# A Nanobody Against NEDD8: Single and Combined Edits at the Interface

The target is NEDD8, a ubiquitin-like protein: MLIKVKTLTGKEIEIDIEPTDKVERIKERVEEKEGIPPQQQRLIYSGKQMNDEKTAADYKIQGGSVLHLVLALRGGEVLHCPTSLLLTL

The starting binder is a nanobody, numbered sequentially along its chain: EVQLQASGGGFVQPGGSLRLSCAASGATFRVLDSGWFRQAPGKEREFVSAIDGDDDDAHYYADSVKGRFTISRDNSKNTVYLQMNSLRAEDTATYYCAWILIGSNGDPRYYWGQGTQVTVSS

Both the structures and the binding changes described here are computed by a model that scores predicted interfaces; none of them is measured.

## Step 1: P108I + R109V

Annotation for the binder: P108I + R109V is predicted to make it bind the target much worse. The parent, here the starting design, is kept. Both residues sit in CDR3. In the parent, P108 lies against H68 and V70 of the target, while R109 only grazes L8. The model gives no trustworthy placement for either new side chain, so the contacts cannot explain the loss. Nor can it be divided between the two edits, although P108 has more contact to lose.

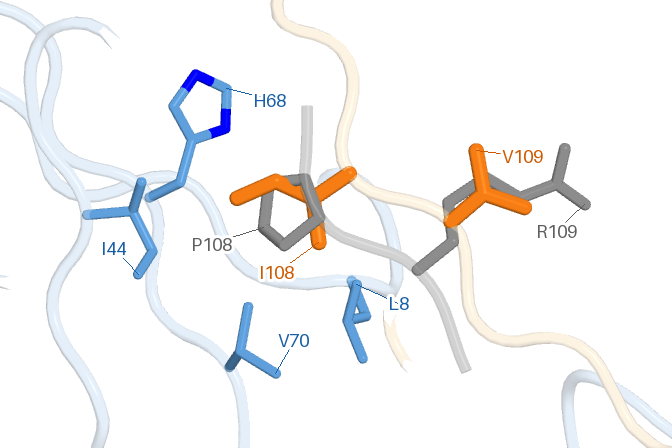
Close-up of P108I + R109V, with the old side chains in gray, the new ones in orange and target residues L8, I44, H68 and V70 in blue. Dashes in these pictures mark polar contacts in a single prediction; only those that persist from model to model count as bonds in the text.

## Step 2: P108S

When P108S is modelled alone, the complex with the target is predicted to be destabilized, and the parent stands. The same CDR3 proline is replaced, this time by a small polar residue. The position of S108 is not reliably predicted, so its new contacts are unknown. A plausible reason is that serine offers less nonpolar surface than proline to V70 and the flat side of H68.

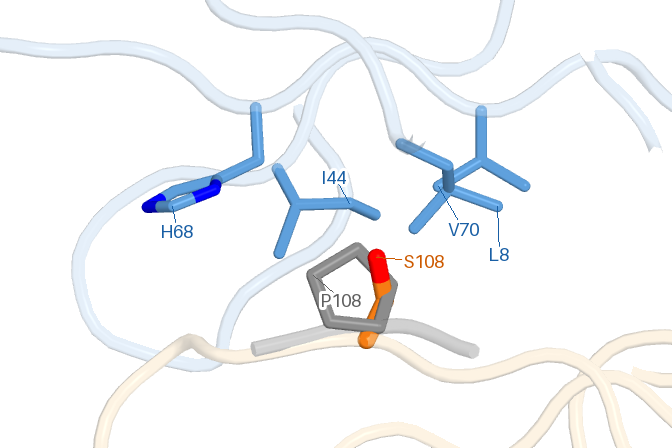
Close-up of P108S beside target residues L8, I44, H68 and V70.

## Step 3: D33E + N105D

It is the D33E + N105D variant whose binding is assessed here, and that binding is predicted to be stronger than the parent's. The variant becomes the new parent. In CDR1, D33 forms a salt bridge with the target's R42, bonds through its side chain to the backbone of L73, and rests on L73. E33 keeps all of this, adds a hydrogen bond to the backbone of R74, and reaches R42, A72 and R74 as well. Glutamate carries the same charge on a longer side chain, which probably explains the wider reach. Elsewhere, the backbone of L32 now bonds to R42, and A50 meets R74. Residue 105, in CDR3, has no steady contact before or after, so the contacts point to E33, though the two edits are not tested apart.

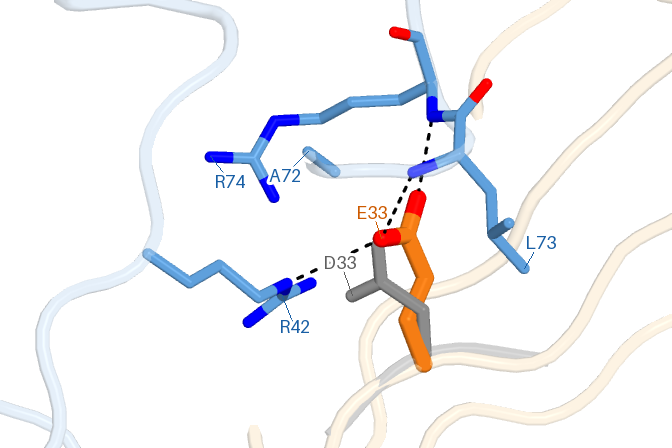
Close-up of D33E beside target residues R42, A72, L73 and R74.

## Step 4: L32M

With L32M, the binder is expected to bind less tightly, and the parent is retained. L32, in CDR1, covers R42, I44 and Q49 of the target, and its backbone bonds to R42. M32 covers the same three residues, but the backbone bond disappears. W112 gains a contact with C81 that evidently does not compensate. The missing bond may contribute to the loss, but the contacts do not settle the matter.

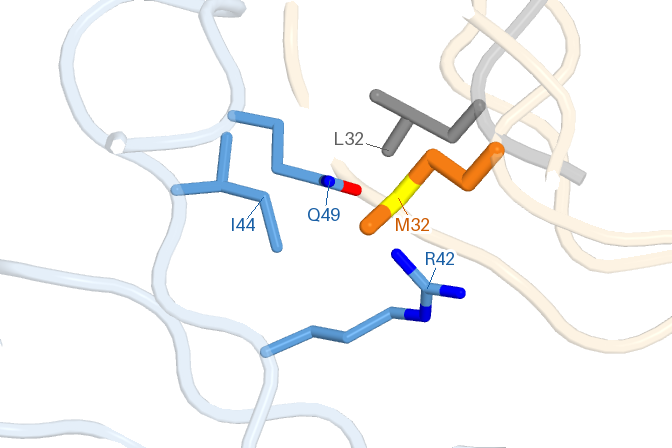
Close-up of L32M beside target residues R42, I44 and Q49.

## Step 5: L32Y + I100L + Y110Q

L32Y + I100L + Y110Q seems to diminish affinity, and the predicted loss is large. The parent remains. The edits touch three contact positions at once: L32 in CDR1, over R42, I44 and Q49; I100 in CDR3, against V70 and L73; and Y110 in CDR3, which meets L8, L71, L73 and T88 and bonds through its side chain to the backbone of L71. None of the replacements has a dependable modelled position. Disturbing so much contact surface together may be the cause, but no single edit can be blamed.

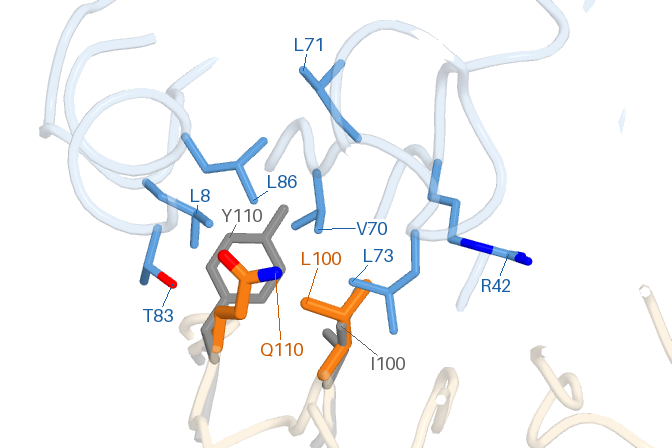
Close-up of Y110Q and I100L, with target residues including L8, V70, L71 and L73.

## Step 6: S34A + P108I + Y110L

Annotation for the binder: S34A + P108I + Y110L is predicted to make it bind the target worse, so the parent does not change. In CDR1, residue 34 merely skims L73 in either form. I108 still meets I44, H68 and V70, just as P108 does in this parent. The clearest change is at 110, where leucine gives up L8, L71, L73, T88 and the bond to the backbone of L71, and sits against V78 and C81 instead. Leucine has no polar group with which to make that bond, which may account for part of the loss. L32 gains V70, without rescuing the variant.

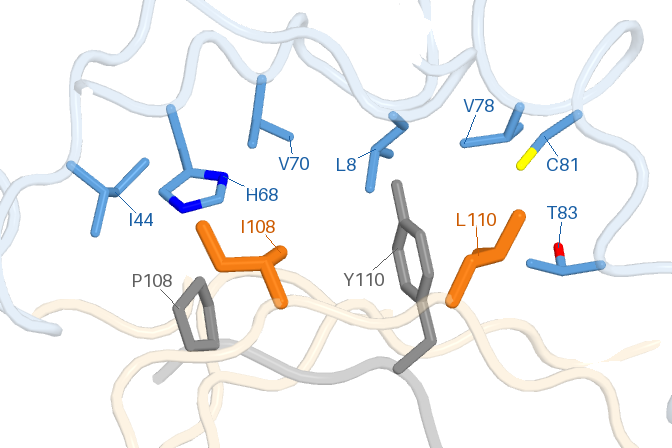
Close-up of Y110L and P108I, with target residues including I44, H68, V70, V78 and C81.

## Step 7: E33V + P108E

When E33V + P108E is modelled, the complex with the target is predicted to be strongly destabilized. The parent is kept. E33 holds the salt bridge with R42 and the bonds to the backbone of L73 and R74; P108 rests on I44, H68 and V70. Neither substitute is placed with any certainty. Valine has no charge to pair with R42, a likely contributor, but the pair of edits does not show how much P108E adds.

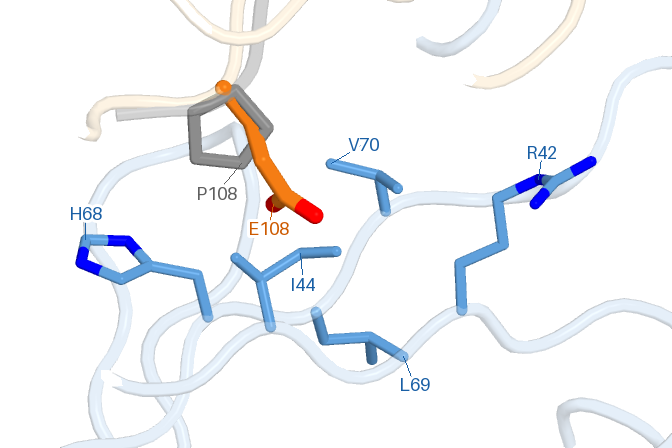
Close-up of P108E, with the variant laid onto the earlier design's pose, beside target residues R42, I44, H68, L69 and V70.

## Step 8: P108I + Y110L

It is the P108I + Y110L variant whose binding is assessed here, and that binding is predicted to be weaker than the parent's. The parent stands. This is the combination from step 6 without S34A, so the predicted loss does not depend on the change at 34. The model offers no reliable position for I108 or L110, leaving it open whether they settle as they did before. What is at stake is P108's contact with I44, H68 and V70, and Y110's with L8, L71, L73 and T88.

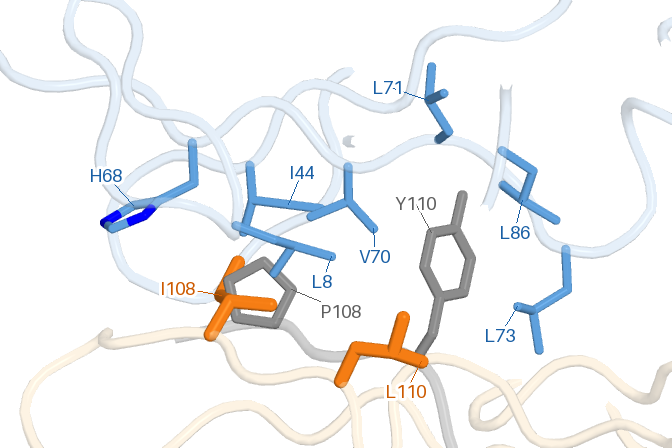
Close-up of Y110L and P108I, with target residues including L8, H68, V70, L71 and L73.

## Step 9: I100W

With I100W, the binder is expected to bind far less tightly, and the parent is retained. I100 sits in CDR3 against V70 and L73 of the target. The edit stands alone, so the loss belongs to it, although the new side chain has no trustworthy modelled position. Tryptophan is much bulkier than isoleucine, and the likely reason is that this spot cannot hold it without disturbing its surroundings.

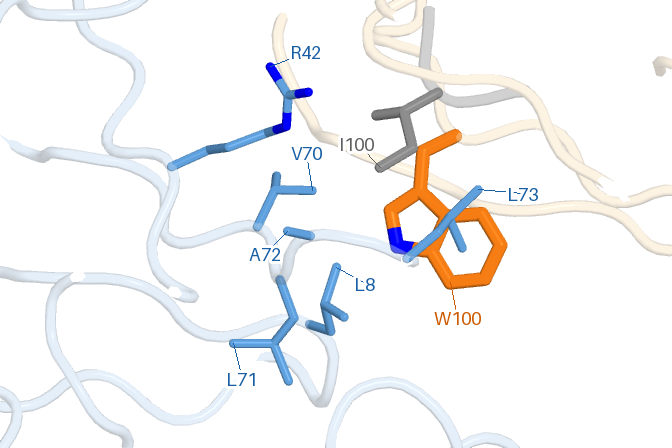
Close-up of I100W, with target residues including V70, L71, A72 and L73.

## Step 10: E33M + D52N

E33M + D52N seems to diminish affinity, again by a large predicted margin. The parent remains. Both parent residues are acids facing the target's arginines: E33, in CDR1, pairs with R42, and D52, in CDR2, pairs with R42 and R74. Methionine and asparagine are uncharged, so both would give up their salt bridges, which probably underlies the loss. The replacements are not confidently placed, and the two edits are not separated.

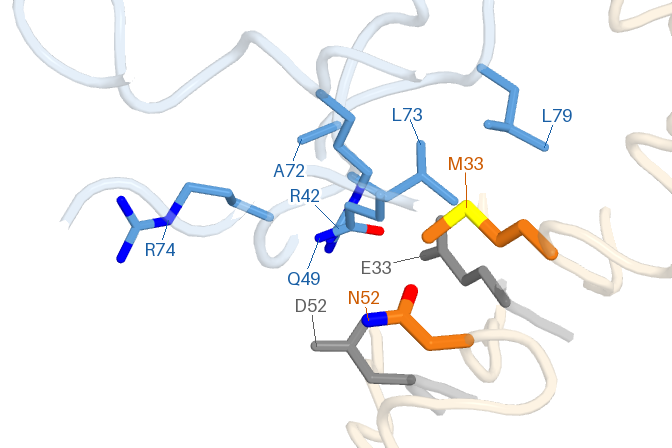
Close-up of E33M and D52N, with target residues including R42, A72, L73 and R74.

## Step 11: I100D + G103L

Annotation for the binder: I100D + G103L is predicted to make it bind the target worse, and the parent does not change. Where I100 rests firmly on V70 and L73, D100 only brushes V70, L71, L73 and H80. A short, charged side chain probably suits these nonpolar neighbours poorly. G103, also in CDR3, has no steady contact in either form. Further away, E33 loses its bond to the backbone of R74, A50 leaves R74, and P108 exchanges I44 for L8.

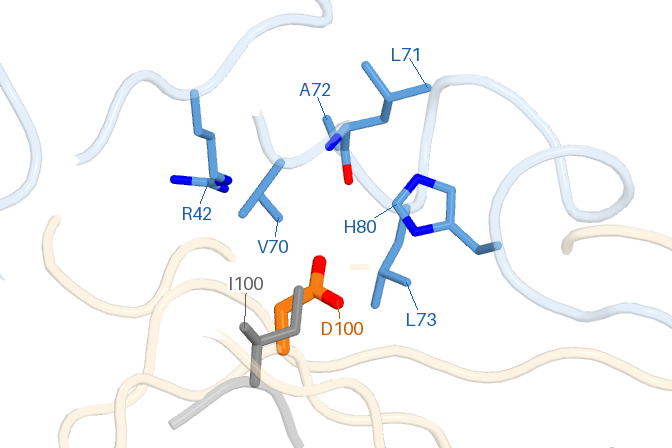
Close-up of I100D, with target residues including V70, L71, L73 and H80.

## Step 12: P108L + Y110I

When P108L + Y110I is modelled, the complex with the target is predicted to be strongly destabilized. The parent is kept. Both CDR3 positions again receive branched nonpolar residues, in place of the proline on I44, H68 and V70 and the tyrosine on L8, L71, L73 and T88. Isoleucine cannot make tyrosine's side-chain bond to the backbone of L71, which may matter. Neither new residue has a reliable position, and the edits cannot be told apart.

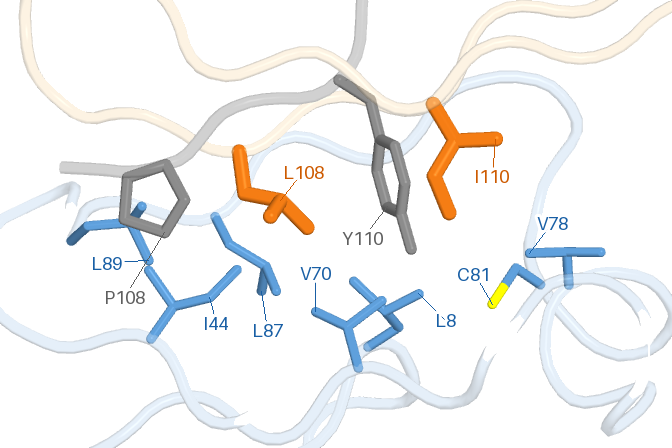
Close-up of Y110I and P108L, with target residues including L8, I44, V70, V78 and C81.

## Step 13: Y110A

It is the Y110A variant whose binding is assessed here, and that binding is predicted to be stronger than the parent's. The variant becomes the new parent. On its own this is surprising, because A110 abandons L8, L71, L73, T88 and the bond to L71, keeping only a contact with V78. But the whole pose shifts. L32 gains V70, R45 meets L79, and I100 reaches V78. In exchange, E33 loses its bond to the backbone of R74, A50 leaves R74, and D52 loses its salt bridge with R74. The small alanine probably gives the binder room to resettle.

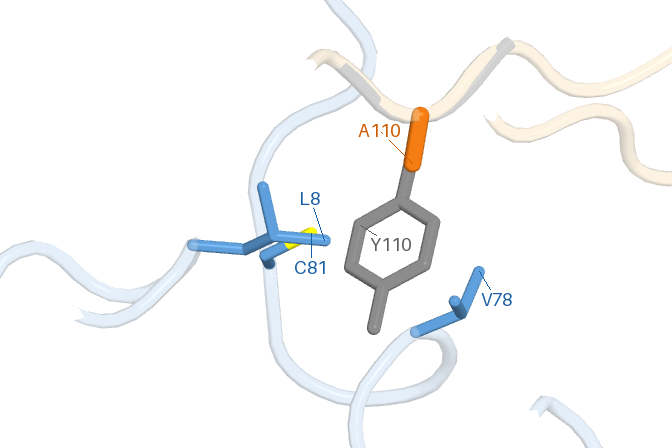
Close-up of Y110A, with the old binder laid onto the new pose, beside target residues L8, V78 and C81.

## Step 14: D107S

With D107S, the binder is expected to bind less tightly, and the parent is retained. D107, in CDR3, makes a hydrogen bond to the target's H68; S107 merely brushes it. Serine is shorter and uncharged, which plausibly explains the lost bond. I100 also leaves V78 and Y111 leaves S84, while R30 gains a bond to the backbone of G47 that does not make up the difference.

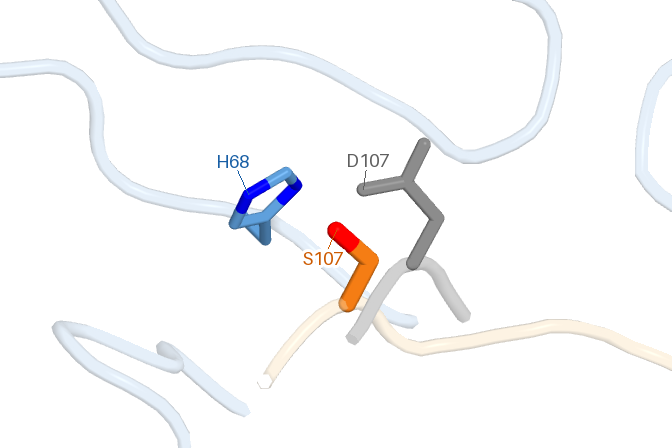
Close-up of D107S beside target residue H68.

## Step 15: S34M + D54E + I100Q

S34M + D54E + I100Q seems to enhance affinity, according to the prediction, and the variant becomes the new parent. Q100 stays against V70 and L73, gives up V78, and forms a side-chain hydrogen bond to the backbone of L71. Glutamine is polar yet long enough to keep its nonpolar contacts, a plausible source of the gain. M34 only skims L73, as S34 does, and residue 54, in CDR2, has no steady contact. The pose shifts again: W112 gains C81, while E33 loses A72, D107 its bond to H68, and A110 its contact with V78. The three edits are never separated, so the credit stays shared.

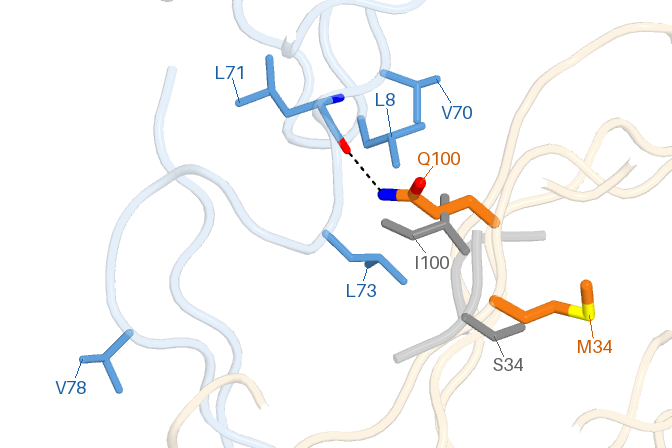
Close-up of I100Q and S34M, with target residues including V70, L71, L73 and V78.

## Step 16: R30S + L101V

Annotation for the binder: R30S + L101V is predicted to make it bind the target no differently, and the parent stands. In CDR1, R30 barely reaches the target's K48, and S30 does not reach it steadily. Both of those residues are positively charged, so little attraction is likely to be lost. Residue 101, in CDR3, has no steady contact in either form, and nearby I102 gains K48.

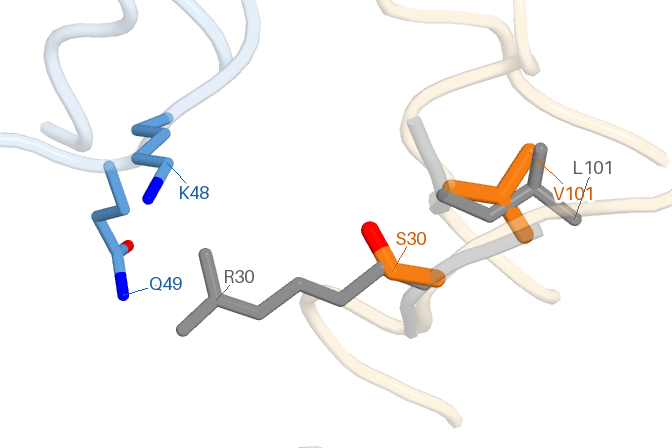
Close-up of R30S and L101V beside target residues K48 and Q49.

## Step 17: D56P + G103L + D107I

When D56P + G103L + D107I is modelled, the complex with the target is predicted to be essentially unaffected. The parent is kept. Residues 56, in CDR2, and 103 have no steady contact before or after. D107 no longer bonds to H68 in this parent and only grazes it, as I107 does, so there is probably little left to lose. The backbone bond from L32 to R42 disappears without a predicted net cost.

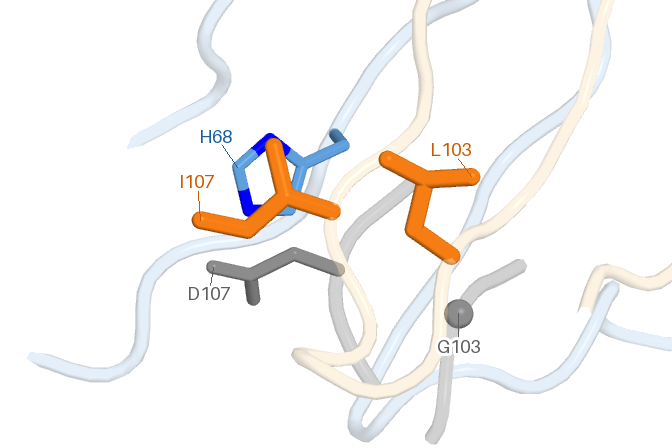
Close-up of D107I and G103L beside target residue H68.

## Step 18: R30S + A58D

It is the R30S + A58D variant whose binding is assessed here, and that binding is predicted to be weaker than the parent's. The parent remains. R30S is also part of the neutral pair in step 16, so suspicion falls on A58D, in CDR2, though it is not tested alone. Residue 58 has no steady contact in either form. The backbone bond from L32 to R42 is lost, but the same loss is tolerated in step 17, so the contacts do not explain this result.

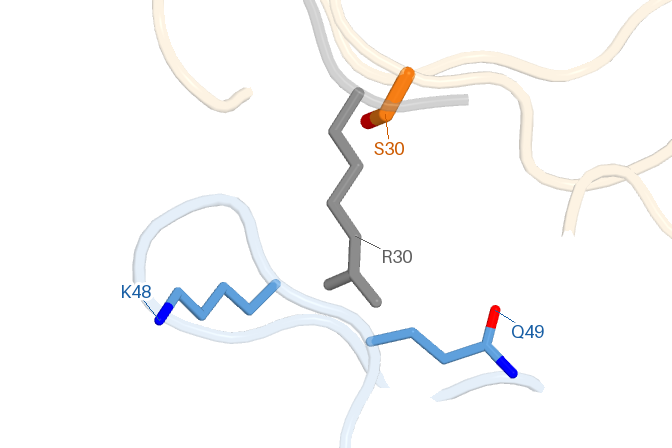
Close-up of R30S beside target residues K48 and Q49.

## The final design

The best design is the one reached at step 15, carrying D33E, S34M, D54E, I100Q, N105D and Y110A. It is predicted to bind far better than the starting design, through an interface modelled with moderate confidence.

The final binder sequence: EVQLQASGGGFVQPGGSLRLSCAASGATFRVLEMGWFRQAPGKEREFVSAIDGEDDDAHYYADSVKGRFTISRDNSKNTVYLQMNSLRAEDTATYYCAWQLIGSDGDPRAYWGQGTQVTVSS

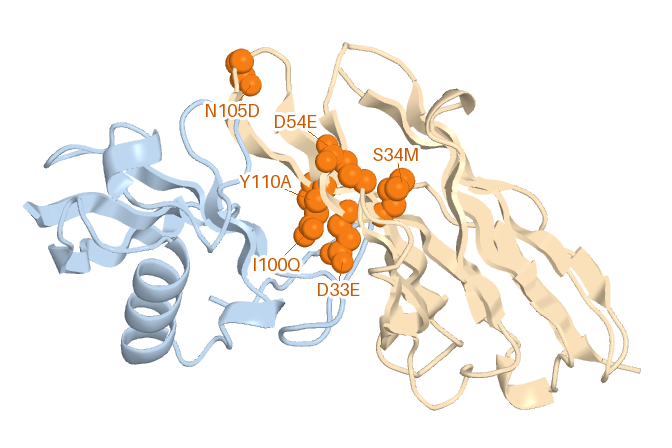
The whole final complex, with the target in pale blue, the binder in pale orange and the side chains that differ from the start as orange spheres.

## What NEDD8 wants from a binder

The predictions favor acids facing R42. E33 pairs with it and bonds to the backbone of L73, and D52 pairs with it too. Uncharged replacements at 33 and 52 appear only in losing combinations, so keeping both charges is the cautious choice.

Beside this charged site, the predictions favor a close nonpolar fit. L32 and I102 cover I44, and P108 rests on L8, H68 and V70. L32M loses on its own, and so does P108S; every other change at 108 also loses, though always alongside another edit. F37 and F47, never varied here, lie against L73.

Position 100 seems to want a side chain of moderate size that stays on V70 and L73. Glutamine does this and adds a bond to the backbone of L71, within a winning trio. Tryptophan alone is predicted to be far worse, and aspartate loses in a pair. At 110, small is favored: alanine wins alone, while leucine, isoleucine and glutamine appear only in losing combinations.

Context matters as well. D107 is worth keeping while it bonds to H68, but seems replaceable once that bond is gone. Finally, a residue without direct contact is not automatically free to change, as the unexplained loss with A58D suggests.